# Minibinder variants against the Streptococcus DUF4325 domain-containing protein

Target sequence: MEIVNVKEVIGSKLATSSDKGLLLYKILVEKVSNKEPVTVDFSDIKTVIPSFTNKAFGKLFDVINLTEYKDLIRYNEDINELFMDCINYSIENSTTKREQYKAEMNKMYQEIEEQNA

Starting binder sequence: MTVEEIKEEIDKLLVEIHDILMDPKLNQKKFKKAWKDVNKKFKELKEEWKKIKNPKDKATIRSWLDDLFDTKKFFKKKIKEKLAQ

Predicted starting complex, target first:
Amino acid sequence: MEIVNVKEVIGSKLATSSDKGLLLYKILVEKVSNKEPVTVDFSDIKTVIPSFTNKAFGKLFDVINLTEYKDLIRYNEDINELFMDCINYSIENSTTKREQYKAEMNKMYQEIEEQNA
Amino acid sequence: MTVEEIKEEIDKLLVEIHDILMDPKLNQKKFKKAWKDVNKKFKELKEEWKKIKNPKDKATIRSWLDDLFDTKKFFKKKIKEKLAQ
């Protein structure tokens, strides 16, 4: 099983931006599209937030389902609980809570348009 | 604001949100004051997004704002859990 070290991929201990999330996504989407199992190693990471995990993990559900995700994606065993919470939040919004999530996002932007119309 | 300026302000706000949770002296009063500022800055960024005319740039910034909103919502929940302990 291949190991993907997040710090090496994004060049930082801080997994805190959408564009860094896309860097990890590009590696992971290739692996999952090829049905290649991978361990994502956060050992050298200090901070993870949803802006990162939305792109790195949530976006994978554009091309795979939850069963495939669970078969292919693993984490280092000592991963920080808050990091797992961020990852799971992004996964839930992309899968089990997808329709609720989309409705919330549409409502947020509709309120801006109404205020400025 | 330019696309680059919007990105810089989004990144600063992400750090601000994270730092609220990590403040060891956080209390209800500090949270309410800091979160009012977070909400104000988020609203200002949405207004700047509305002004962007280039469709590619507008879609890019929209994606960043979606992620920022998720971060804001996630961290608000975590902050409330911390203050309830």
């Amino acid at each position: 099983m291949e190991i993907v070290n997040v710090k090496e991929v994004i060049g930082s201990k801080l997994a805190t931006s959408s564009d860094k999330g896309l860097l990890l996504y590009k590696i992971l989407v290739e692996k999952v599209s090829n049905k290649e199992p991978v361990t994502v190693d956060f050992s050298d990471i200090k901070t993870v937030i949803p802006s990162f995990t939305n792109k790195a993990f949530g976006k994978l559900f554009d091309v795979i389902n939850l069963t495939e995700y669970k078969d292919l994606i693993r984490y280092n065993e000592d991963i920080n609980e808050l990091f797992m919470d961020c990852i799971n939040y992004s996964i839930e919004n992309s899968t089990t809570k997808r329709e609720q999530y989309k409705a919330e996002m549409n409502k947020m932007y509709q309120e801006i348009e109404e205020q400025n119309a | 604001m330019t696309v680059e300026e919007i990105k810089e302000e989004i990144d600063k706000l992400l750090v601000e949100i994270h730092d609220i949770l990590m403040d060891p002296k956080l209390n209800q009063k500090k949270f309410k004051k800091a979160w009012k500022d977070v909400n104000k800055k988020f609203k200002e960024l949405k207004e700047e997004w509305k002004k962007i005319k280039n469709p590619k740039d507008k879609a890019t910034i929209r994606s960043w704002l979606d992620d920022l909103f998720d971060t804001k919502k996630f961290f608000k929940k975590k902050i409330k859990e911390k203050l309830a302990q």

All structures and outcomes here come from computation, and none from experiment.

## Trial 1: H to S at position 18

What does a smaller polar side chain do on the binder's first helix?

H to S at position 18 ranks far worse than the starting design. Binder H18 rests against target T47, whereas serine only grazes target T47 and L82. The binder shifts, moving onto target L82 while its F42 and K46 lose touch with target M108. The histidine ring may serve as a prop that sets the binder's angle.

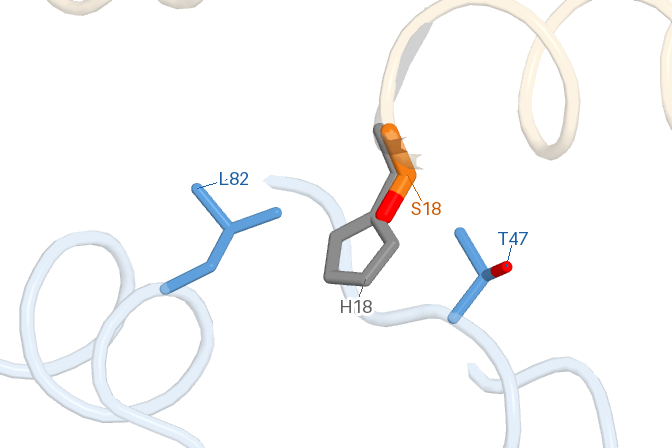
H to S at position 18, with the old binder overlaid on the new pose, the old side chain in gray, the new one in orange and target T47 and L82 in blue. Only one of the repeated predictions is pictured each time, with dashes for its possible hydrogen bonds; the description keeps to bonds found in a majority of the models.

## Trial 2: T to Y at position 71

How does an aromatic ring compare with threonine on the binder's third helix?

T to Y at position 71 is predicted to be highly damaging. Both residues lie against target I49 and P50, but only threonine hydrogen-bonds to the side chain and backbone of target S51. The binder again changes its seating. Tyrosine also has a hydroxyl, but probably holds it too far out to reach the same partners.

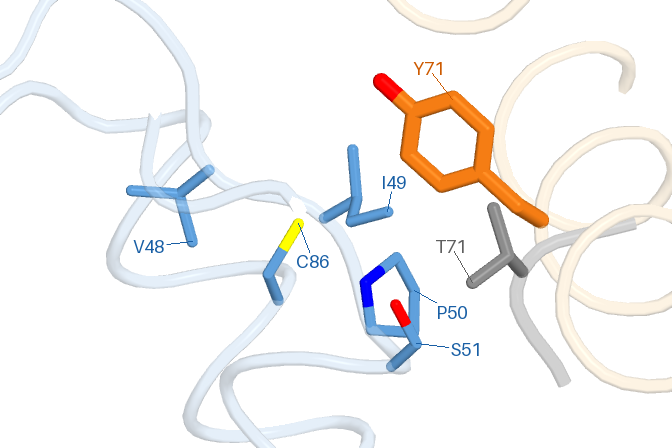
T to Y at position 71, beside target I49, P50 and S51.

## Trial 3: D to T at position 67

What follows when an aspartate becomes neutral and branched?

D to T at position 67 comes out far behind in the prediction. Binder D67 hydrogen-bonds to target S18 and N54, shares a backbone hydrogen bond with target S51 and forms a salt bridge with target K55. With threonine, the binder cannot be placed reliably, so there are no new contacts to explain the result.

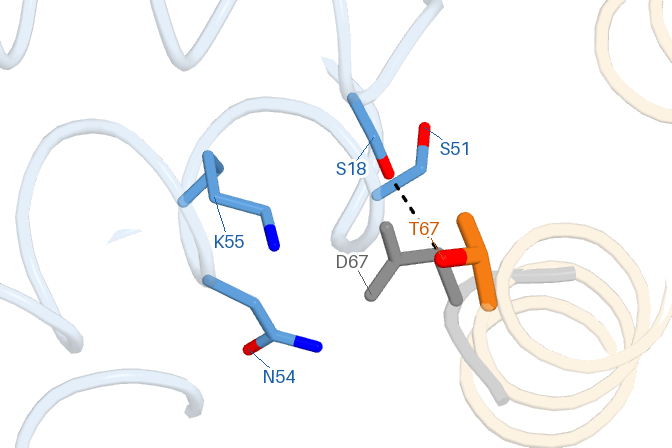
D to T at position 67, with target S18, S51, N54 and K55.

## Trial 4: K to G at position 78

Does it matter if a lysine late in the third helix loses its side chain?

K to G at position 78 ranks worse. Binder K78 lies along target L82 and D85 and pairs its positive charge with the latter, while glycine makes no lasting contact. Losing these interactions is a plausible cause, and glycine's flexibility may also loosen the helix.

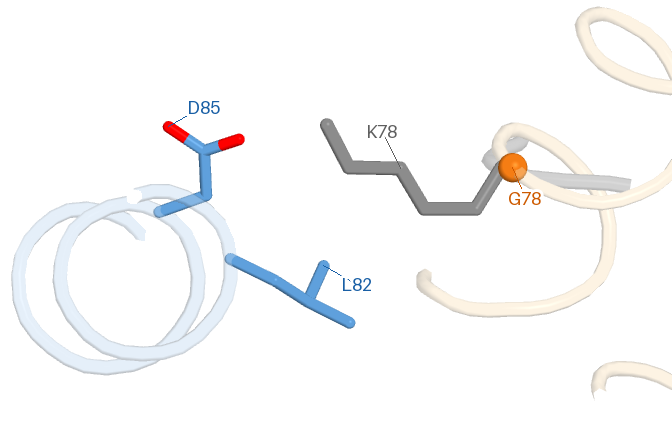
K to G at position 78, near target L82 and D85.

## Trial 5: K to M at position 46

How does an uncharged chain of similar length fare on the second helix?

K to M at position 46 is predicted to be tolerated, ranking about level with the start. Methionine keeps lysine's contacts with target M108 and I112 and adds target Y109. Elsewhere, binder R62 loses a hydrogen bond to target Y109, and binder F69 and K73 no longer press against target E104. Gains and losses may cancel, and the change is not kept.

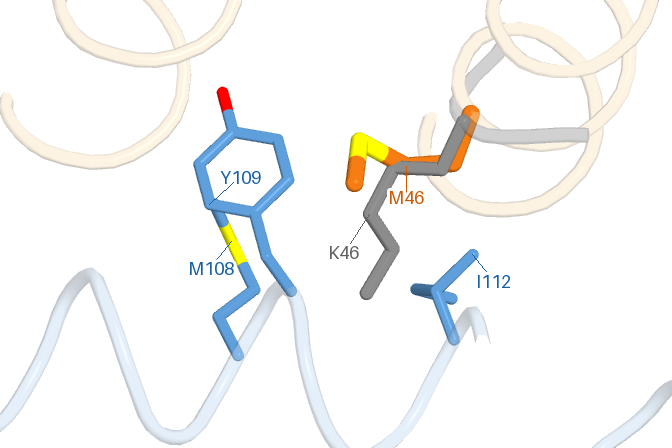
K to M at position 46, with target M108, Y109 and I112.

## Trial 6: K to S at position 43

What is the effect of shortening the lysine one helical turn earlier?

K to S at position 43 ranks about the same. Binder K43 only brushes target Q115, and serine has no regular partner on the target, so there seems to be little at stake here. The start remains the best design so far.

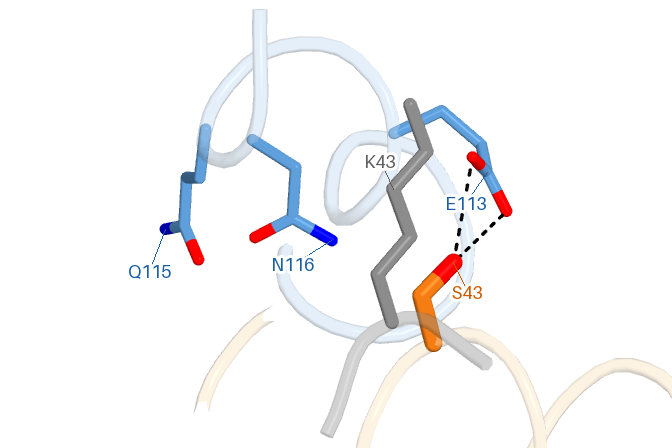
K to S at position 43, near target E113, Q115 and N116.

## Trial 7: D to A at position 70

What happens when this third-helix side chain is trimmed to a methyl group?

D to A at position 70 is computed to be strongly unfavorable. Binder D70 sits against the rings of target Y89 and Y101, hydrogen-bonds to target N54 and Y101, and has a backbone hydrogen bond with target Y89. The alanine variant yields no dependable arrangement of the complex. Alanine may be too small to fill the space beside the two rings.

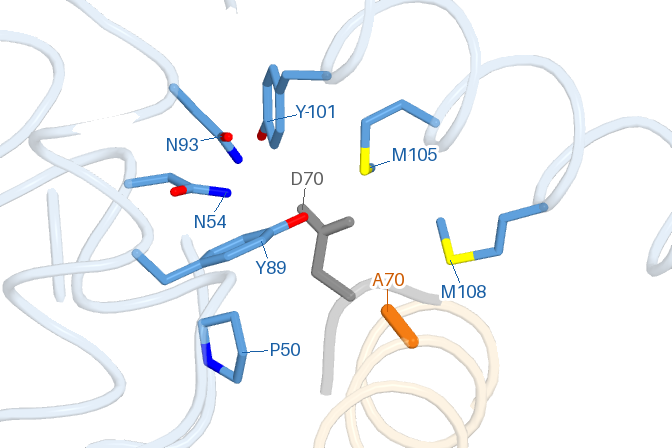
D to A at position 70, with target N54, Y89 and Y101 among the surrounding residues.

## Trial 8: K to S at position 50

How does serine do in place of a lysine toward the end of the second helix?

K to S at position 50 comes out about even in the prediction and is not kept. Lysine leans on target I112 and N116, while serine hydrogen-bonds to target N116. Nearby contacts rearrange: binder W49 reaches target E113, binder L65 meets target Y109, and binder R62 trades a hydrogen bond with target Y109 for one with target N106. This edge appears to accept more than one arrangement.

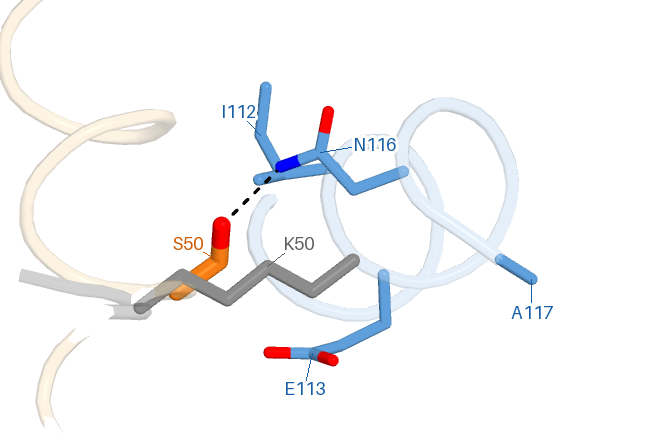
K to S at position 50, beside target I112, E113 and N116.

## Trial 9: D to S at position 67

What does a small, unbranched side chain with a hydroxyl do in place of binder D67?

D to S at position 67 is far inferior by the score. Serine still hydrogen-bonds to target S18 and touches target S51, but gives up the backbone hydrogen bond with S51 and the links to target N54 and K55. Binder K7 also loses its salt bridge to target D19, and binder S63 its hydrogen bond to target K55. The cost may lie in this wider disturbance as much as at the position itself.

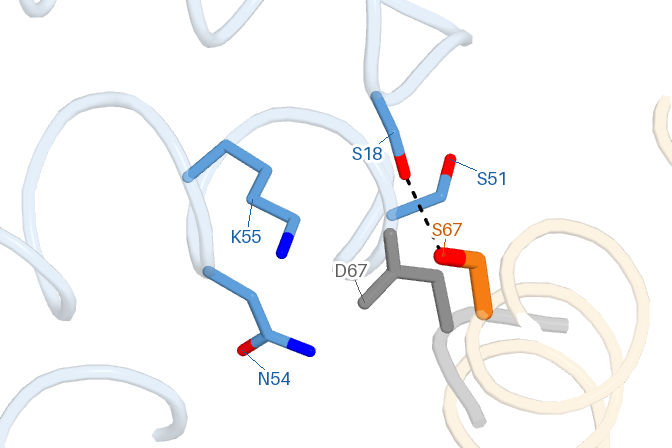
D to S at position 67, with target S18, S51, N54 and K55.

## Trial 10: D to L at position 70

How does a hydrophobic residue of roughly aspartate's shape compare?

D to L at position 70 ranks better, and this variant becomes the best design so far. Leucine gives up the hydrogen bonds to target N54 and Y101, but keeps the backbone hydrogen bond with target Y89, stays against both tyrosines and reaches target N93. Binder H18 gains contact with target I49, while binder K73 and K78 lose some packing. Taken with the alanine result, this suggests that filling the space by the aromatic rings matters more than bringing a charge.

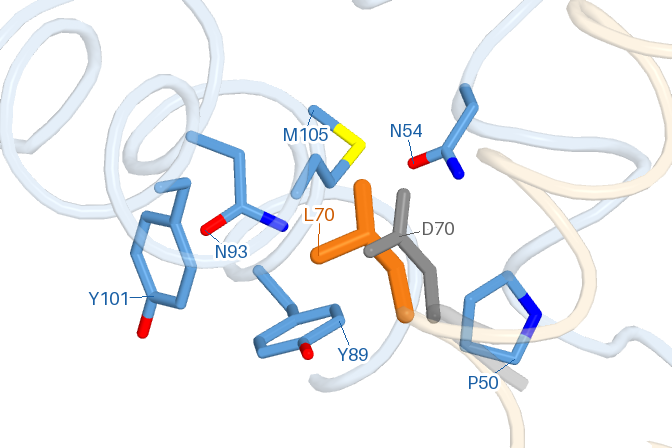
D to L at position 70, with target N54, Y89, N93 and Y101.

## Trial 11: S to E at position 63

With binder L70 in place, what does an acidic residue do opposite a target lysine?

S to E at position 63 ranks far worse than the best design so far. Serine hydrogen-bonds to target K55, whereas glutamate hardly meets it despite the complementary charge. Binder D67 also loses hydrogen bonds with target S18 and S51, and binder T71 comes off target I49. The longer side chain probably fits poorly in this polar cluster.

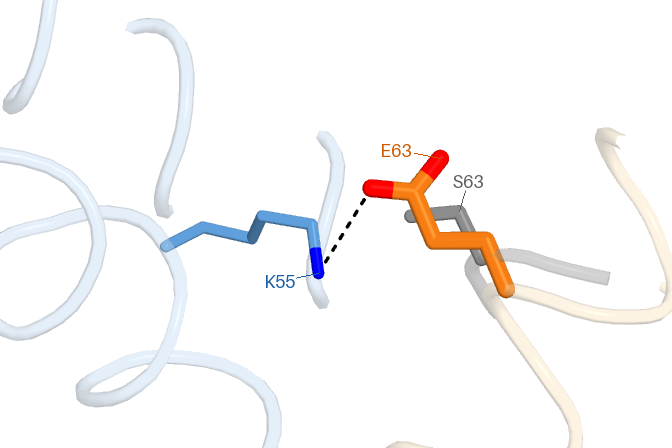
S to E at position 63, with target K55.

## Trial 12: V to I at position 15

Does one extra carbon on the first helix make a difference?

V to I at position 15 is predicted to be advantageous, and it is carried forward alongside binder L70. Valine has no consistent contact with the target, but isoleucine reaches target T16. The added length seems to close a small gap while leaving the other contacts intact.

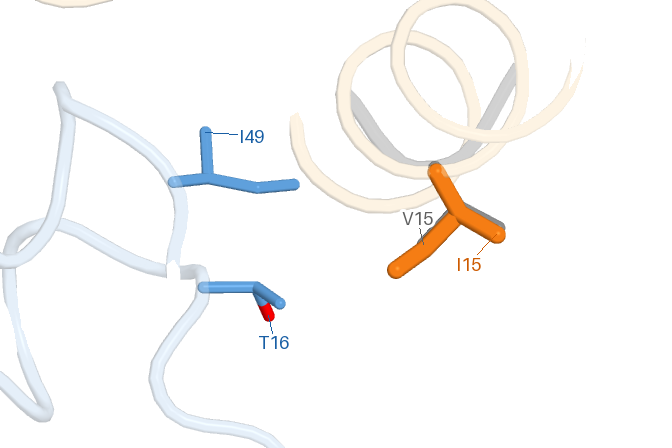
V to I at position 15, near target T16 and I49.

## Trial 13: K to R at position 7

What comes of exchanging one positive residue for another?

K to R at position 7 comes out far behind the best design so far in the prediction. Lysine lies against target D19 and forms a salt bridge with it, while arginine merely skims target T16 and S17. The binder moves, and its L14, I15 and H18 lose contact with target S51, T16 and I49, respectively. Since the charge is unchanged, the shape of arginine's broad tip is a likely cause.

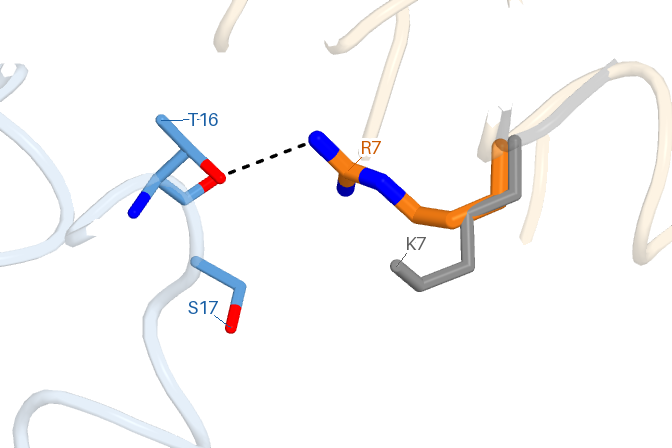
K to R at position 7, with the old binder overlaid on the new pose near target T16 and S17.

## Trial 14: D to K at position 66

How does the design respond to a charge reversal on the third helix?

D to K at position 66 is computed to be very unfavorable. Binder D66 rests on target M105 and hydrogen-bonds to target Y109, whereas lysine finds no stable partner. The binder settles differently, and its K7 parts from target D19. Lysine's charged amine cannot accept a hydrogen bond as aspartate does, which may be part of the reason.

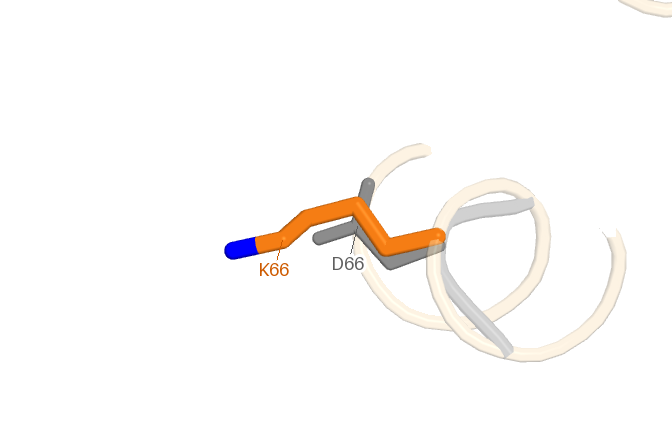
D to K at position 66, with the old binder overlaid on the new pose and no target residue near enough to draw.

## Trial 15: L to G at position 14

What happens when a leucine facing the target is reduced to glycine?

L to G at position 14 is superior by the score, joining binder I15 and L70 in the best design so far. Leucine lies against target I49 and S51, while glycine makes only glancing contact with I49. No new interaction appears, so the contacts do not explain the improvement.

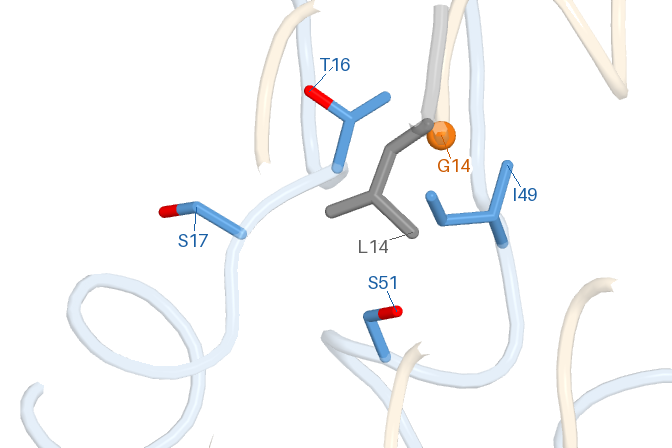
L to G at position 14, with target T16, S17, I49 and S51.

## Trial 16: F to Y at position 69

What does adding a hydroxyl to an interface ring do?

F to Y at position 69 ranks about level with the best design so far, and phenylalanine stays. Either ring sits against target M105 and M108. The methionines appear to use the aromatic surface that both residues share, and the hydroxyl gains no partner on the target.

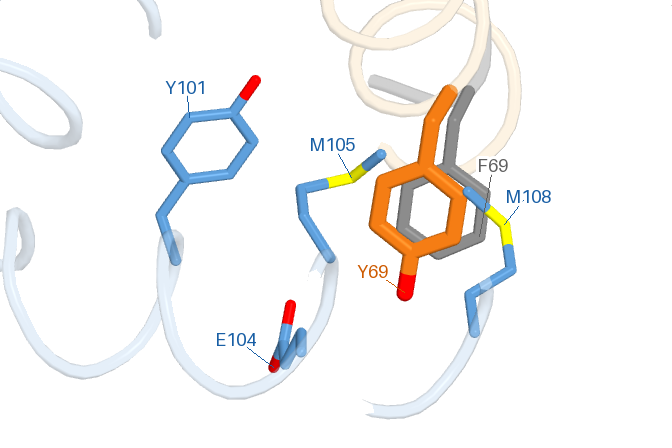
F to Y at position 69, beside target M105 and M108.

## Trial 17: W to G at position 49

How does removing a tryptophan side chain affect the ranking?

W to G at position 49 is predicted to be tolerated, with no clear gain or loss, and is not kept. The tryptophan's contact with target Y109 disappears, glycine supplies no replacement, and binder D67 loses its packing against target N54. For all its size, the ring seems to contribute little.

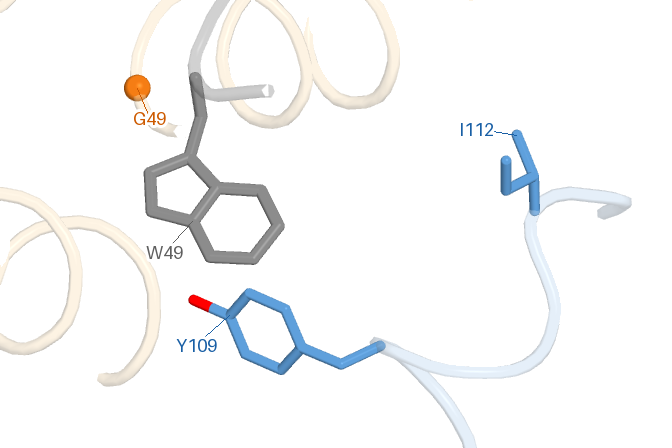
W to G at position 49, near target Y109 and I112.

## Trial 18: D to G at position 67

What if binder position 67 has no side chain at all?

D to G at position 67 comes out about even in the prediction, so aspartate stays. Glycine loses the links to target S18, N54 and K55 but retains the backbone hydrogen bond with target S51, and binder R62 gains one with target Y109. Serine loses that bond to target S51, so a close backbone approach may count for more than the charge. This is uncertain, because serine and threonine are tested in the starting design and glycine in one with three other changes.

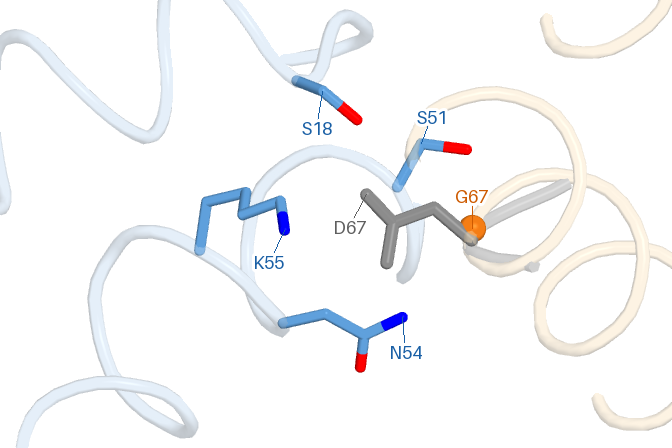
D to G at position 67, with target S18, S51, N54 and K55.

## The final design: L to G at position 14, V to I at position 15 and D to L at position 70

The best design overall carries these three changes. It ranks far better than the start, and its interface is predicted with confidence.

Final binder sequence: MTVEEIKEEIDKLGIEIHDILMDPKLNQKKFKKAWKDVNKKFKELKEEWKKIKNPKDKATIRSWLDDLFLTKKFFKKKIKEKLAQ

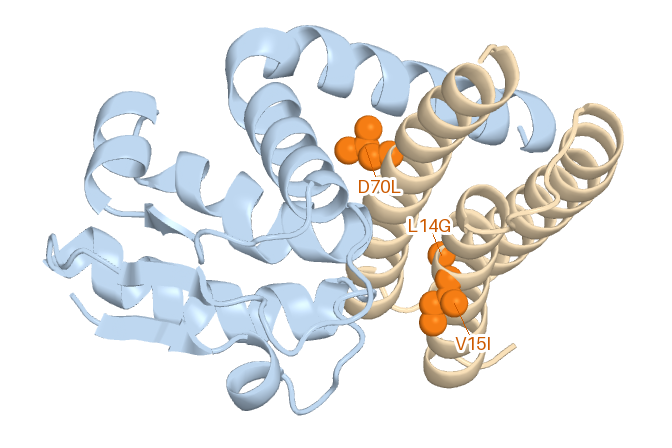
The whole final complex, with the target in pale blue, the binder in pale orange and the changes at binder positions 14, 15 and 70 as orange spheres.

## What this target wants from a binder

The predictions favor an interface centered on the binder's third helix. At position 70 they prefer leucine's hydrophobic bulk against target Y89 and Y101. Around it they favor short polar side chains: binder S63 for target K55, binder D66 for target Y109, and binder T71 for target S51. Position 67 accepts aspartate or glycine, both of which keep the backbone hydrogen bond with target S51. Lysine at position 78 suits target D85. Binder F74 and F75 cover the patch around target I49 and P50, though no trial tests them.

On the first helix, the predictions favor lysine at position 7 for target D19, isoleucine at 15 for target T16, histidine at 18 for target T47 and I49, and glycine over leucine at 14. The second helix is more forgiving, with single changes at 43, 46, 49 and 50 making little difference. Position 69, on the third helix, likewise takes either phenylalanine or tyrosine.

The predictions advise against the larger replacements tried at closely fitted polar positions of the binder: arginine at 7, glutamate at 63, lysine at 66 and tyrosine at 71. They also disfavor serine or threonine at 67, and cutting back to serine at 18, alanine at 70 or glycine at 78.